The target was a DUF4242 domain-containing protein from Desulfobulbaceae.

Target sequence: MAEEKIRFLPYEQAAELVAAIQEEEDIDNPDRHILTVYNHEDRAICWFDFDEVMHDAGITGMSEASRQTVTDYVLHRIPDWVQGK

Starting antibody, with its heavy (H:) and light (L:) chains each numbered sequentially: VH: QVQLQESGPGLVKPSETLSLTCTVSGYSISSGNSWGWIRQPPGKGLEWIGSISHSERTYYNPSLKTRVTISVDTSKNQFSLKLSSVTAADTAVYYCARLPRHADSPNGNPPRPRDIWGQGTMVTVSS VL: QSALTQPPSASGSPGQSVTISCTGTSSDIGGYNYVSWYQQHPGKAPKLMIYEVSNRPSGVPDRFSGSKSGNTASLTVSGLQAEDEADYYCSSLADGNIYVFGGGTKLTVL

The predicted pose of the binder on its target:
């Protein structure tokens, strides 16, 4: 059966809301990395699995160009529920 | 495994500065967000002292703010507490901790928040 | 600062359920879903039992459950066992990225 669809913020709203996207080690499994999204109040509002983002964005390694691709990928997928946080 | 360990003097004279360091092992401190100090006077409850964020911005308990400095040294994987002008009221067990995350994943995976606390170190303020 | 109010004590017999309350304001419990509950045995560091109101970390038995309504959060411990005798603290992230703790509840298993 279909899963409930997540609604995403328009890109421009996400870009204003998001202050940082930071690659971090998962504390329960440090070999796994995550991308944590922070708002302008230093609050973590959502996170993504690093390897899933790299795979879905078609990136094989981090570079300055791929960092922009990761940023654009993430900013298109900020759920609208983050605004209630 | 990930561990936090407090270190510093266990005895501090009144009016001096209490100085503690938390060493983080098994996890990069630059990967974390909320690195905090919490204290507990003997027989009393827990009191949050302050935290330092991923952006190195500090947040302090308003009742202590004028006396507290928290800093991070990423090259040593450590963060530190300084509490100035101490009195007997500052006698407590001091804990360093990484506080639980408060974020979800948009892909429906459950959040994986976890705190980690040090074992605590007793600091006595006495002449 | 003690911004969250807990009863100082609670008790129950083995196998029973006990609920511990934690009351705050719209600036903390009422405004956010950032409530945590900690268990502390004597001489030990606090252990996280519940985060984000109702979630259990890995390794915490499902007889520990959390909820909130308005400005009051609750921890329920069902099927009480002797090892549940401990101090319990609620906490919340609040406005201004302030963390606040409750005063603690001593749970006695009779």
């Amino acid at each position: 059966m279909a899963e409930e669809k997540i609604r995403f913020l328009p890109y421009e709203q996400a870009a204003e809301l998001v202050a940082a996207i930071q690659e971090e080690e998962d504390i329960d499994n440090p070999d796994r990395h995550i991308l944590t999204v922070y708002n302008h109040e230093d609050r973590a509002i959502c996170w993504f699995d690093f390897d899933e983002v790299m795979h879905d964005a078609g990136i094989t390694g981090m570079s300055e160009a791929s960092r922009q691709t990761v940023t654009d990928y993430v900013l298109h997928r900020i759920p609208d529920w983050v605004q209630g946080k | 495994q990930v561990q936090l360990q407090e270190s510093g003097p266990g005895l501090v004279k009144p009016s001096e500065t209490l100085s503690l360091t938390c060493t983080v092992s098994g996890y990069s401190i630059s990967s974390g967000n909320s690195w905090g100090w919490i204290r507990q006077p003997p027989g009393k409850g827990l009191e949050w002292i302050g935290s330092i964020s991923h952006s190195e911005r500090t947040y302090y308990n308003p009742s202590l703010k004028t006396r507290v400095t928290i800093s991070v040294d990423t090259s040593k994987n450590q963060f530190s507490l300084k509490l100035s002008s101490v009195t007997a009221a500052d006698t407590a067990v001091y804990y360093c901790a990484r506080l639980p995350r408060h974020a979800d994943s948009p892909n429906g995976n459950p959040p994986r928040p976890r705190d980690i606390w040090g074992q605590g170190t007793m600091v006595t303020v006495s002449s | 600062q003690s911004a969250l109010t807990q009863p100082p004590s609670a008790s129950g017999s083995p196998g029973q359920s006990v609920t511990i309350s934690c009351t705050g304001t719209s600036s903390d419990i009422g405004g956010y879903n950032y409530v945590s509950w900690y268990q502390q045995h004597p001489g030990k560091a606090p252990k996280l039992m519940i985060y984000e109101v109702s979630n259990r970390p890995s390794g915490v038995p499902d007889r520990f459950s959390g909820s909130k309504s308005g400005n009051t959060a609750s921890l329920t411990v069902s099927g009480l066992q002797a090892e549940d005798e401990a101090d319990y603290y609620c906490s919340s992230l609040a406005d201004g990225n302030i963390y606040v703790f409750g005063g603690g509840t001593k749970l006695t298993v009779l």

All structures, and all effects on binding reported here, were computed rather than measured.

## Mutant 1

The first mutant combined H:Y27R, H:Y59R and H:I116G, and together they brought a large predicted loss. In the parent sequence, H:Tyr27 in CDR-H1 lay against the target's Glu25 and Ile27 and hydrogen-bonded to the backbone of Glu25. H:Tyr59 in CDR-H2 contacted and hydrogen-bonded to the target's Asp42, while H:Ile116 in CDR-H3 touched Ile27. The mutant had no reliable modelled placement, so its new contacts cannot be read. Losing two aromatic rings and an aliphatic side chain may have stripped away nonpolar contact. The parent sequence stayed as it was.

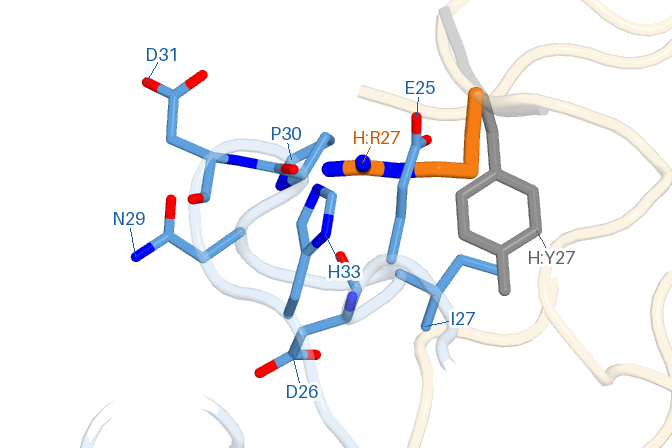
H:Y27R modelled onto the parent's pose, with the old side chain in gray, the new one in orange, and target residues including Glu25, Ile27 and Pro30 in blue. The close-ups each come from a single predicted structure, whose polar contacts are dashed; the description keeps to bonds found in a majority of the models.

## Mutant 2

Next came H:G26A, H:G32I and H:S55G, a combination computed to be strongly unfavorable. H:Gly26 and H:Gly32, both in CDR-H1, had only grazed the target, at Pro30 and Gln22 respectively. H:Ser55 in CDR-H2 did more, hydrogen-bonding to the target's Asp42. Again the model gave no dependable pose. Glycine has no side chain with which to replace serine's hydrogen bond, a plausible part of the cost, but the three effects cannot be separated. The parent sequence was kept.

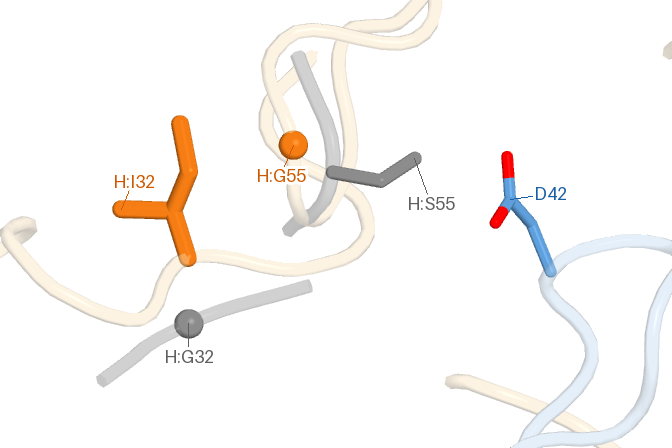
H:G32I and H:S55G modelled onto the parent's pose, with the target's Asp42.

## Mutant 3

H:Y27T was paired with L:N97A, and the modelled interface deteriorated greatly. H:Tyr27 had its contacts with Glu25 and Ile27 to lose. In CDR-L3, L:Asn97 had hydrogen-bonded to the target's Arg43 and to the backbone of Glu41. With no trustworthy pose for the mutant, the replacement contacts remained unknown. Both new side chains were smaller, and alanine's cannot hydrogen-bond, so lost contact at either site is a reasonable inference. The parent sequence did not change.

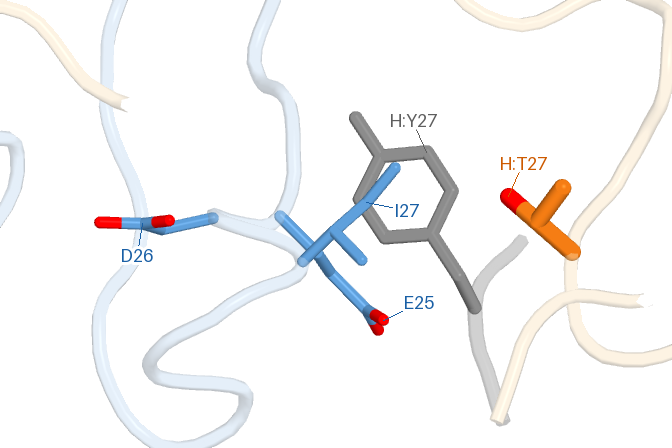
H:Y27T beside the target's Glu25, Asp26 and Ile27.

## Mutant 4

This mutant carried H:Y27F and L:N97D, and it showed a plain predicted loss. Phenylalanine kept an aromatic ring at H:27 but lacked tyrosine's hydroxyl, so it could not make the parent's side-chain hydrogen bond to the backbone of Glu25. At L:97, aspartate introduced a negative charge where asparagine had bonded to Arg43 and to the backbone of Glu41. The missing hydroxyl may have mattered, but the pose was too uncertain to show which substitution did. The parent sequence remained in place.

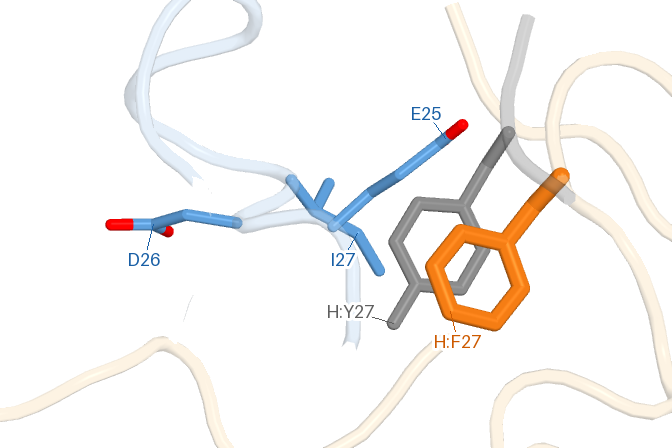
H:Y27F beside the target's Glu25, Asp26 and Ile27.

## Mutant 5

H:R57H in CDR-H2 and H:R101W in CDR-H3 were made together, and the modelled interface improved. That was not obvious from the contacts. H:Arg57 had formed a salt bridge with the target's Asp42, whereas H:His57 only brushed it. H:Arg101 had paired with Glu24 and hydrogen-bonded to Thr36, whereas H:Trp101 rested against Ala44. L:Tyr32 also lost its contact with Arg43. The listed contacts do not explain the gain, though they suggest that neither salt bridge was indispensable. Both substitutions passed into the parent sequence.

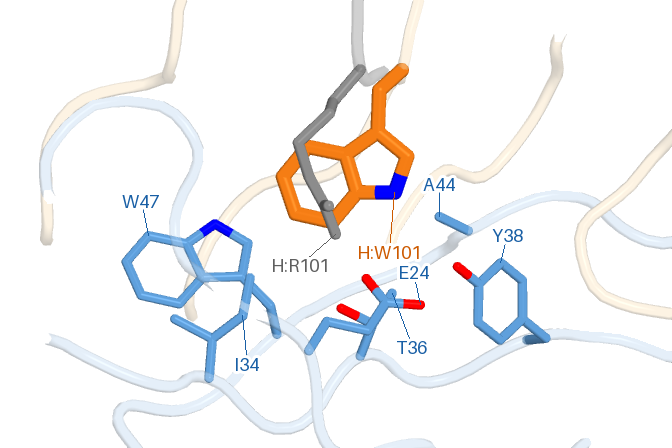
H:R101W near the target's Glu24, Thr36, Ala44 and Trp47.

## Mutant 6

Two neighbors in CDR-H3 changed at once, H:D104R and H:S105H, for a predicted gain. Despite the reversed charge, H:Arg104 kept what H:Asp104 had: backbone pairing with the target's Trp47 and contact with Trp81. H:Ser105 had touched Trp47 and hydrogen-bonded to its backbone; H:His105 gave up that bond but still lay against Trp47. Nearby, the backbone of H:Pro106 gained a hydrogen bond to Trp81 and H:Arg114 met Ile27, while H:Asn109 left Trp47. Histidine's aromatic ring may have suited the tryptophan. The pair joined the parent sequence.

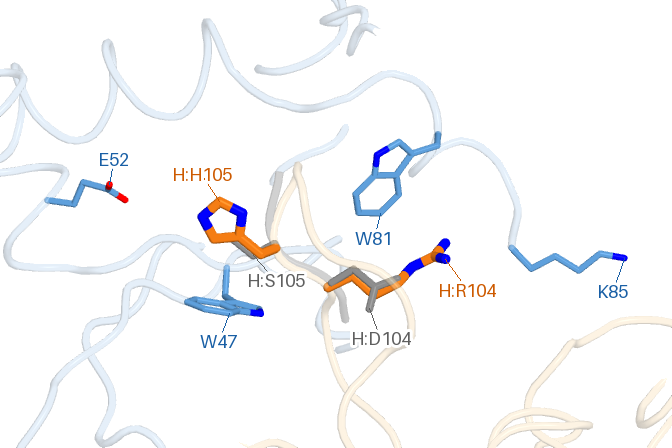
H:D104R and H:S105H around the target's Trp47, Glu52, Trp81 and Lys85.

## Mutant 7

The substitutions here were H:E56R in CDR-H2, H:W101N in CDR-H3 and L:D95G in CDR-L3. The combination was computed to be favorable. Positions H:56 and L:95 had no lasting contact with the target before or after. At H:101, tryptophan had leaned on Asp42 and Arg43, and asparagine merely skimmed Ala44. Fewer contacts accompanied a better prediction, and nothing in the model's contacts accounts for it. All three substitutions were carried forward in the parent sequence.

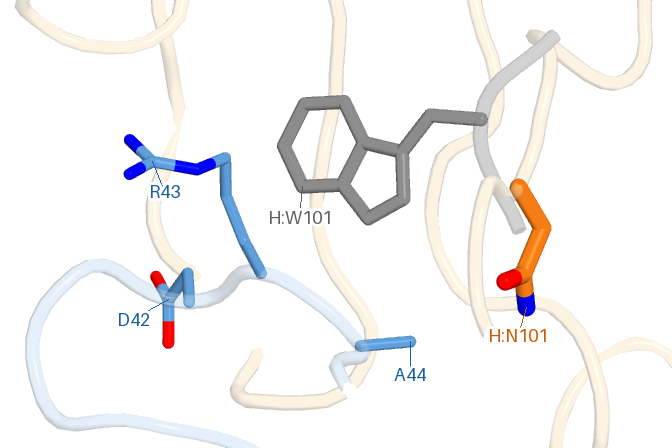
H:W101N beside the target's Asp42, Arg43 and Ala44.

## Mutant 8

With H:S31G, H:N101G and L:N97H, the predicted loss was large. H:Ser31 in CDR-H1 had touched Glu24 and Glu25 and hydrogen-bonded to the backbone of Glu25; H:Gly31 made only passing contact. H:Gly101 lost even asparagine's light touch on Ala44. On the light chain, L:His97 kept the hydrogen bond to the backbone of Glu41 and added contacts with Glu41, Asp42 and Arg43. Those additions did not rescue the mutant. Glycine's missing side chains may have cost more than histidine supplied. The parent sequence was retained.

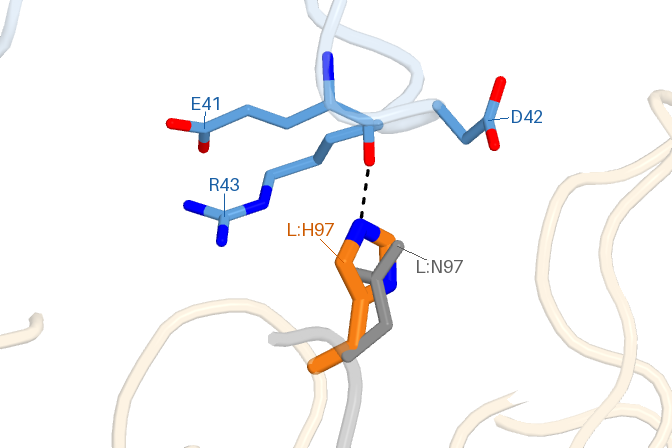
L:N97H beside the target's Glu41, Asp42 and Arg43.

## Mutant 9

H:S28Q and H:S31A, both in CDR-H1, gave a predicted loss of ordinary size. H:Gln28 preserved the backbone hydrogen bond to the target's Glu25 and added side-chain contact there. H:Ala31 still touched Glu24 but lost serine's contact with Glu25 and its hydrogen bond to that residue's backbone. H:His54 gained contact with Gln22. Alanine, small and nonpolar, could not replace serine's hydrogen bond, which may have contributed. The parent sequence went on unchanged.

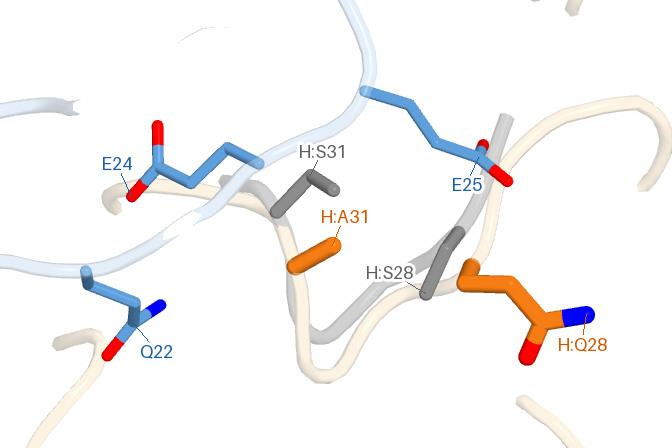
H:S31A and H:S28Q near the target's Gln22, Glu24 and Glu25.

## Mutant 10

H:S55Y in CDR-H2 and L:Y34S in CDR-L1 were combined, and the modelled interface deteriorated. H:Ser55 had hydrogen-bonded to Asp42; the bulkier H:Tyr55 settled against Ala20 instead. H:Ser53 and H:His54 also lost contact with Asp42. The light chain gained: L:Ser34 hydrogen-bonded to Arg43, and L:Tyr32 and L:Leu93 met the same residue. Weaker engagement of Asp42 may have outweighed these gains. Neither substitution entered the parent sequence.

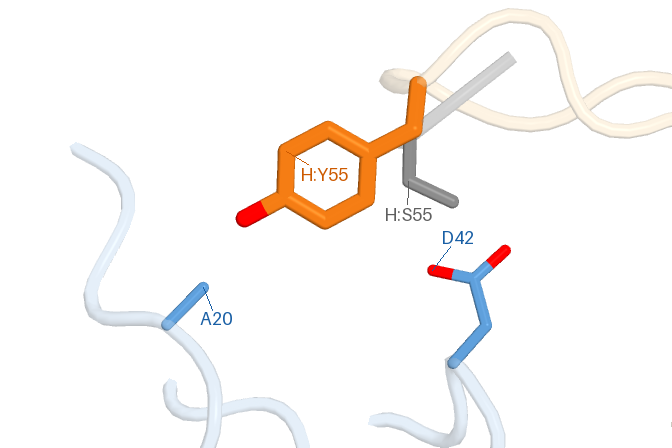
H:S55Y with the target's Ala20 and Asp42.

## Mutant 11

The pairing of H:G32E with H:Y59F was computed to be unfavorable. H:Glu32 in CDR-H1 came only lightly near the target's Glu24 and Tyr38. In CDR-H2, H:Phe59 lost both the contact and the hydrogen bond that tyrosine had made with Asp42, and just grazed Glu41. H:His54 picked up contact with Gln22. Phenylalanine's lack of a hydroxyl is a likely contributor, although the acidic residue at H:32 was not tested alone. The parent sequence held.

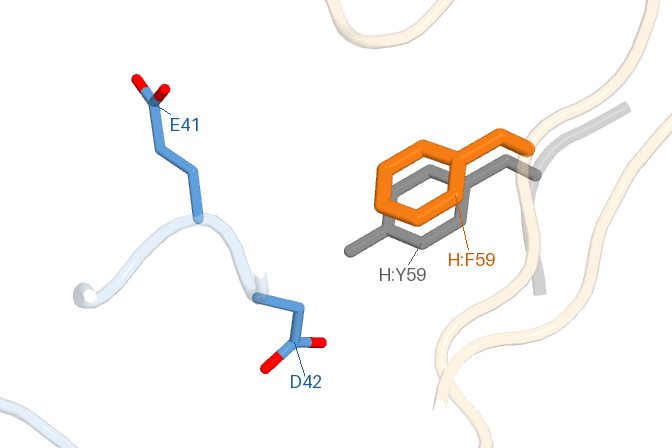
H:Y59F near the target's Glu41 and Asp42.

## Mutant 12

H:S31L, H:R112K and L:Y34M came together, and they produced a predicted gain. H:Leu31 lost serine's hydrogen bond but kept contact with the target's Glu25. H:Arg112 in CDR-H3 had formed a salt bridge with Asp28; H:Lys112 sat against Trp47, with its positive charge close to Arg32. L:Met34 touched Arg43 as lightly as tyrosine had. Elsewhere, H:Asn101 gained hydrogen bonds to the backbones of Asp42 and Ala44, H:His54 met Gln22, and H:Ser28 lost its backbone bond to Glu25. Leucine's larger nonpolar side chain may have compensated for serine's lost bond. All three substitutions entered the parent sequence.

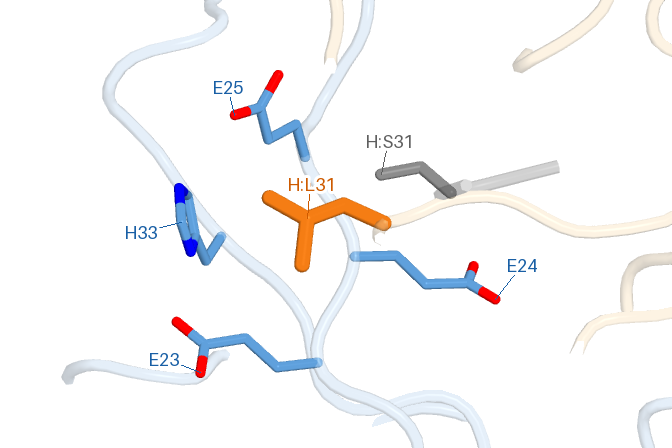
H:S31L near the target's Glu23, Glu24, Glu25 and His33.

## Mutant 13

H:H54R in CDR-H2 and H:H105G in CDR-H3 caused a large predicted loss. H:Arg54 looked adequate on its own terms, keeping contact with Gln22 and Tyr38 and adding a hydrogen bond to Gln22. H:Gly105, by contrast, had little left of histidine's contact with Trp47, and H:Pro106 lost touch with Pro79. The missing aromatic ring at H:105 is a plausible cause, but the pair was not separated. The parent sequence was unaffected.

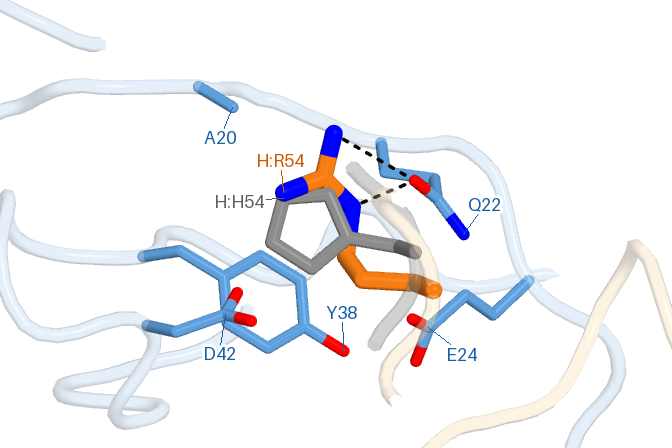
H:H54R near the target's Gln22, Glu24, Tyr38 and Asp42.

## Mutant 14

Three substitutions, H:P106M, H:R114T and L:L93W, led to a predicted loss. H:Met106 kept proline's contacts with Phe48 and Pro79, reached Phe8, and exchanged a backbone bond to Trp81 for backbone pairing with Trp47. H:Arg114 had formed a salt bridge with Glu24 and hydrogen-bonded to the backbone of Glu25; H:Thr114 made no steady contact. L:Trp93 still covered Arg43 but lost the backbone bond there. H:Asn101 also lost both its bonds. Threonine carries no charge to pair with Glu24, a probable part of the cost. The parent sequence continued.

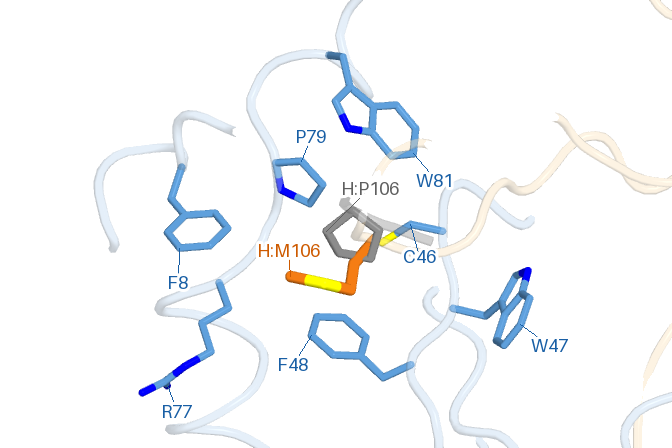
H:P106M among the target's Phe8, Trp47, Phe48, Pro79 and Trp81.

## Mutant 15

H:H105M was tested with L:Y32D, and the modelled interface worsened sharply. H:Met105 remained against the target's Trp47, as histidine had been. In CDR-L1, L:Tyr32 had rested on Arg43, but L:Asp32 left it and only skimmed Gly84. Each substitution removed an aromatic ring, which may have weakened the contact with Trp47, with Arg43, or with both. The parent sequence was not replaced.

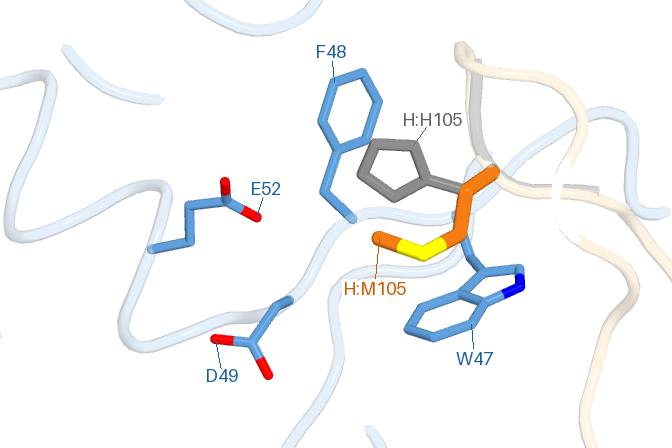
H:H105M near the target's Trp47, Phe48, Asp49 and Glu52.

## Mutant 16

H:Y27K, L:M34E and L:L93D added three charged side chains, and the predicted loss was large. On paper the charges matched: H:Lys27 formed a salt bridge with Glu25 and hydrogen-bonded to the backbone of Pro30, while L:Glu34 and L:Asp93 each paired with Arg43. Yet H:27 lost its contact with Ile27, H:Asn101 lost both backbone-directed bonds, and the backbones of L:93 and L:Ala94 no longer bonded to Arg43. New salt bridges apparently did not make up for these losses. The parent sequence stood.

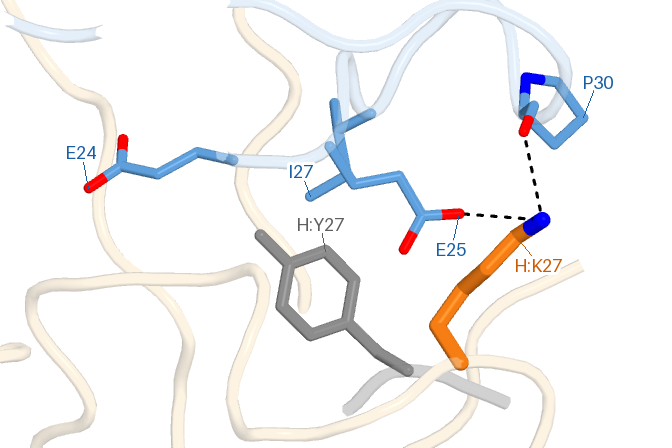
H:Y27K near the target's Glu24, Glu25, Ile27 and Pro30.

## Mutant 17

H:G32L and H:R98F together were computed to be highly unfavorable. H:Leu32 gained no more than fleeting contact with Glu24 and Glu25. In CDR-H3, H:Arg98 had made a salt bridge with Glu24, and H:Phe98 turned to Ile27 instead. H:Tyr59 lost contact with Asp42, H:Asn101 lost its bond to Ala44, and H:Lys112 left Trp47. Phenylalanine cannot offer a positive charge to Glu24, which may explain some of the damage. The parent sequence was preserved.

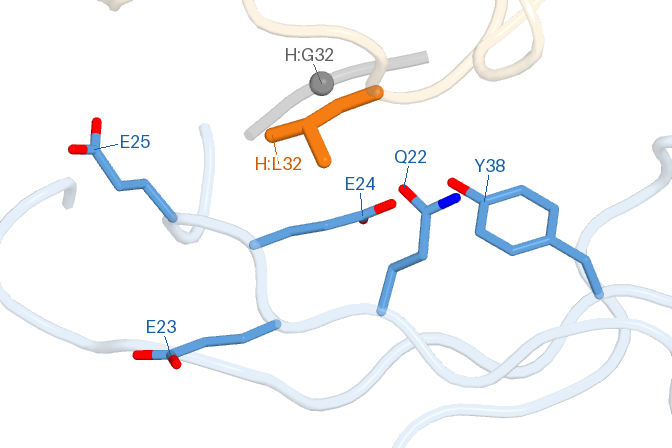
H:G32L near the target's Gln22, Glu24, Glu25 and Tyr38.

## Mutant 18

H:Y27F returned, this time with L:L93G, and brought a large predicted loss. H:Phe27 stayed against Glu25 and Ile27 but lost tyrosine's hydrogen bond. L:Gly93 lost both its contact with Arg43 and its backbone bond. H:Asn101 lost its two bonds as well, and L:Ala94 lost its backbone bond to Arg43. The absent hydroxyl and the absent leucine side chain are both reasonable suspects. The parent sequence was left unaltered.

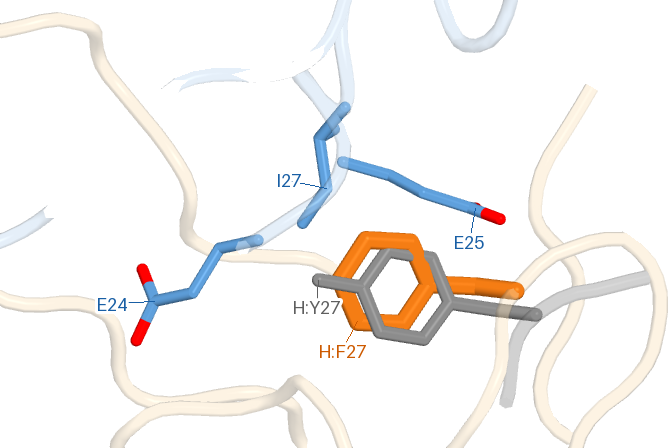
H:Y27F beside the target's Glu24, Glu25 and Ile27.

## The final sequence

The best prediction belonged to Mutant 12, computed to be far better than the starting antibody.

Final sequence: VH: QVQLQESGPGLVKPSETLSLTCTVSGYSISLGNSWGWIRQPPGKGLEWIGSISHSRHTYYNPSLKTRVTISVDTSKNQFSLKLSSVTAADTAVYYCARLPNHARHPNGNPPKPRDIWGQGTMVTVSS VL: QSALTQPPSASGSPGQSVTISCTGTSSDIGGYNMVSWYQQHPGKAPKLMIYEVSNRPSGVPDRFSGSKSGNTASLTVSGLQAEDEADYYCSSLAGGNIYVFGGGTKLTVL

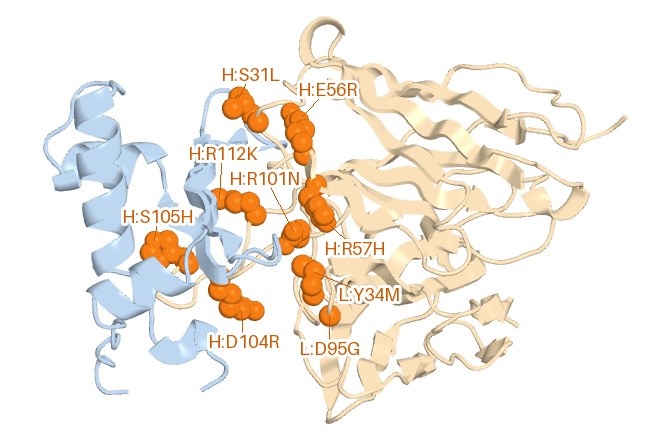
The whole final complex, with the target in pale blue, the binder in pale orange, and side chains that differ from the start as orange spheres.

## What this target wanted from a binder

At Glu25 and Ile27, the predictions favored tyrosine at H:27: arginine, threonine, lysine and phenylalanine all appeared in mutants that lost, though never alone. Beside it, H:31 favored leucine, while glycine and alanine fared worse in their combinations. H:32 was best left as glycine.

Asp42 favored small, polar serine at H:55 and tyrosine at H:59. The salt bridge from H:Arg57 seemed dispensable. Glu24 favored arginine at H:98 and H:114, where uncharged replacements accompanied losses.

The surface around Trp47 and Trp81 favored arginine at H:104 and histidine at H:105, with proline at H:106 against Phe48 and Pro79. Asparagine served best at H:101, for reasons the contacts left partly open.

Arg43 favored tyrosine at L:32 and leucine at L:93 over acidic side chains, even where acids formed salt bridges. Asparagine at L:97 bonded to the backbone of Glu41.

The predictions advised against trimming contact residues to glycine, and against assuming that a new salt bridge would repay lost contacts. Most substitutions were tested in company, so these remain leanings, not rules.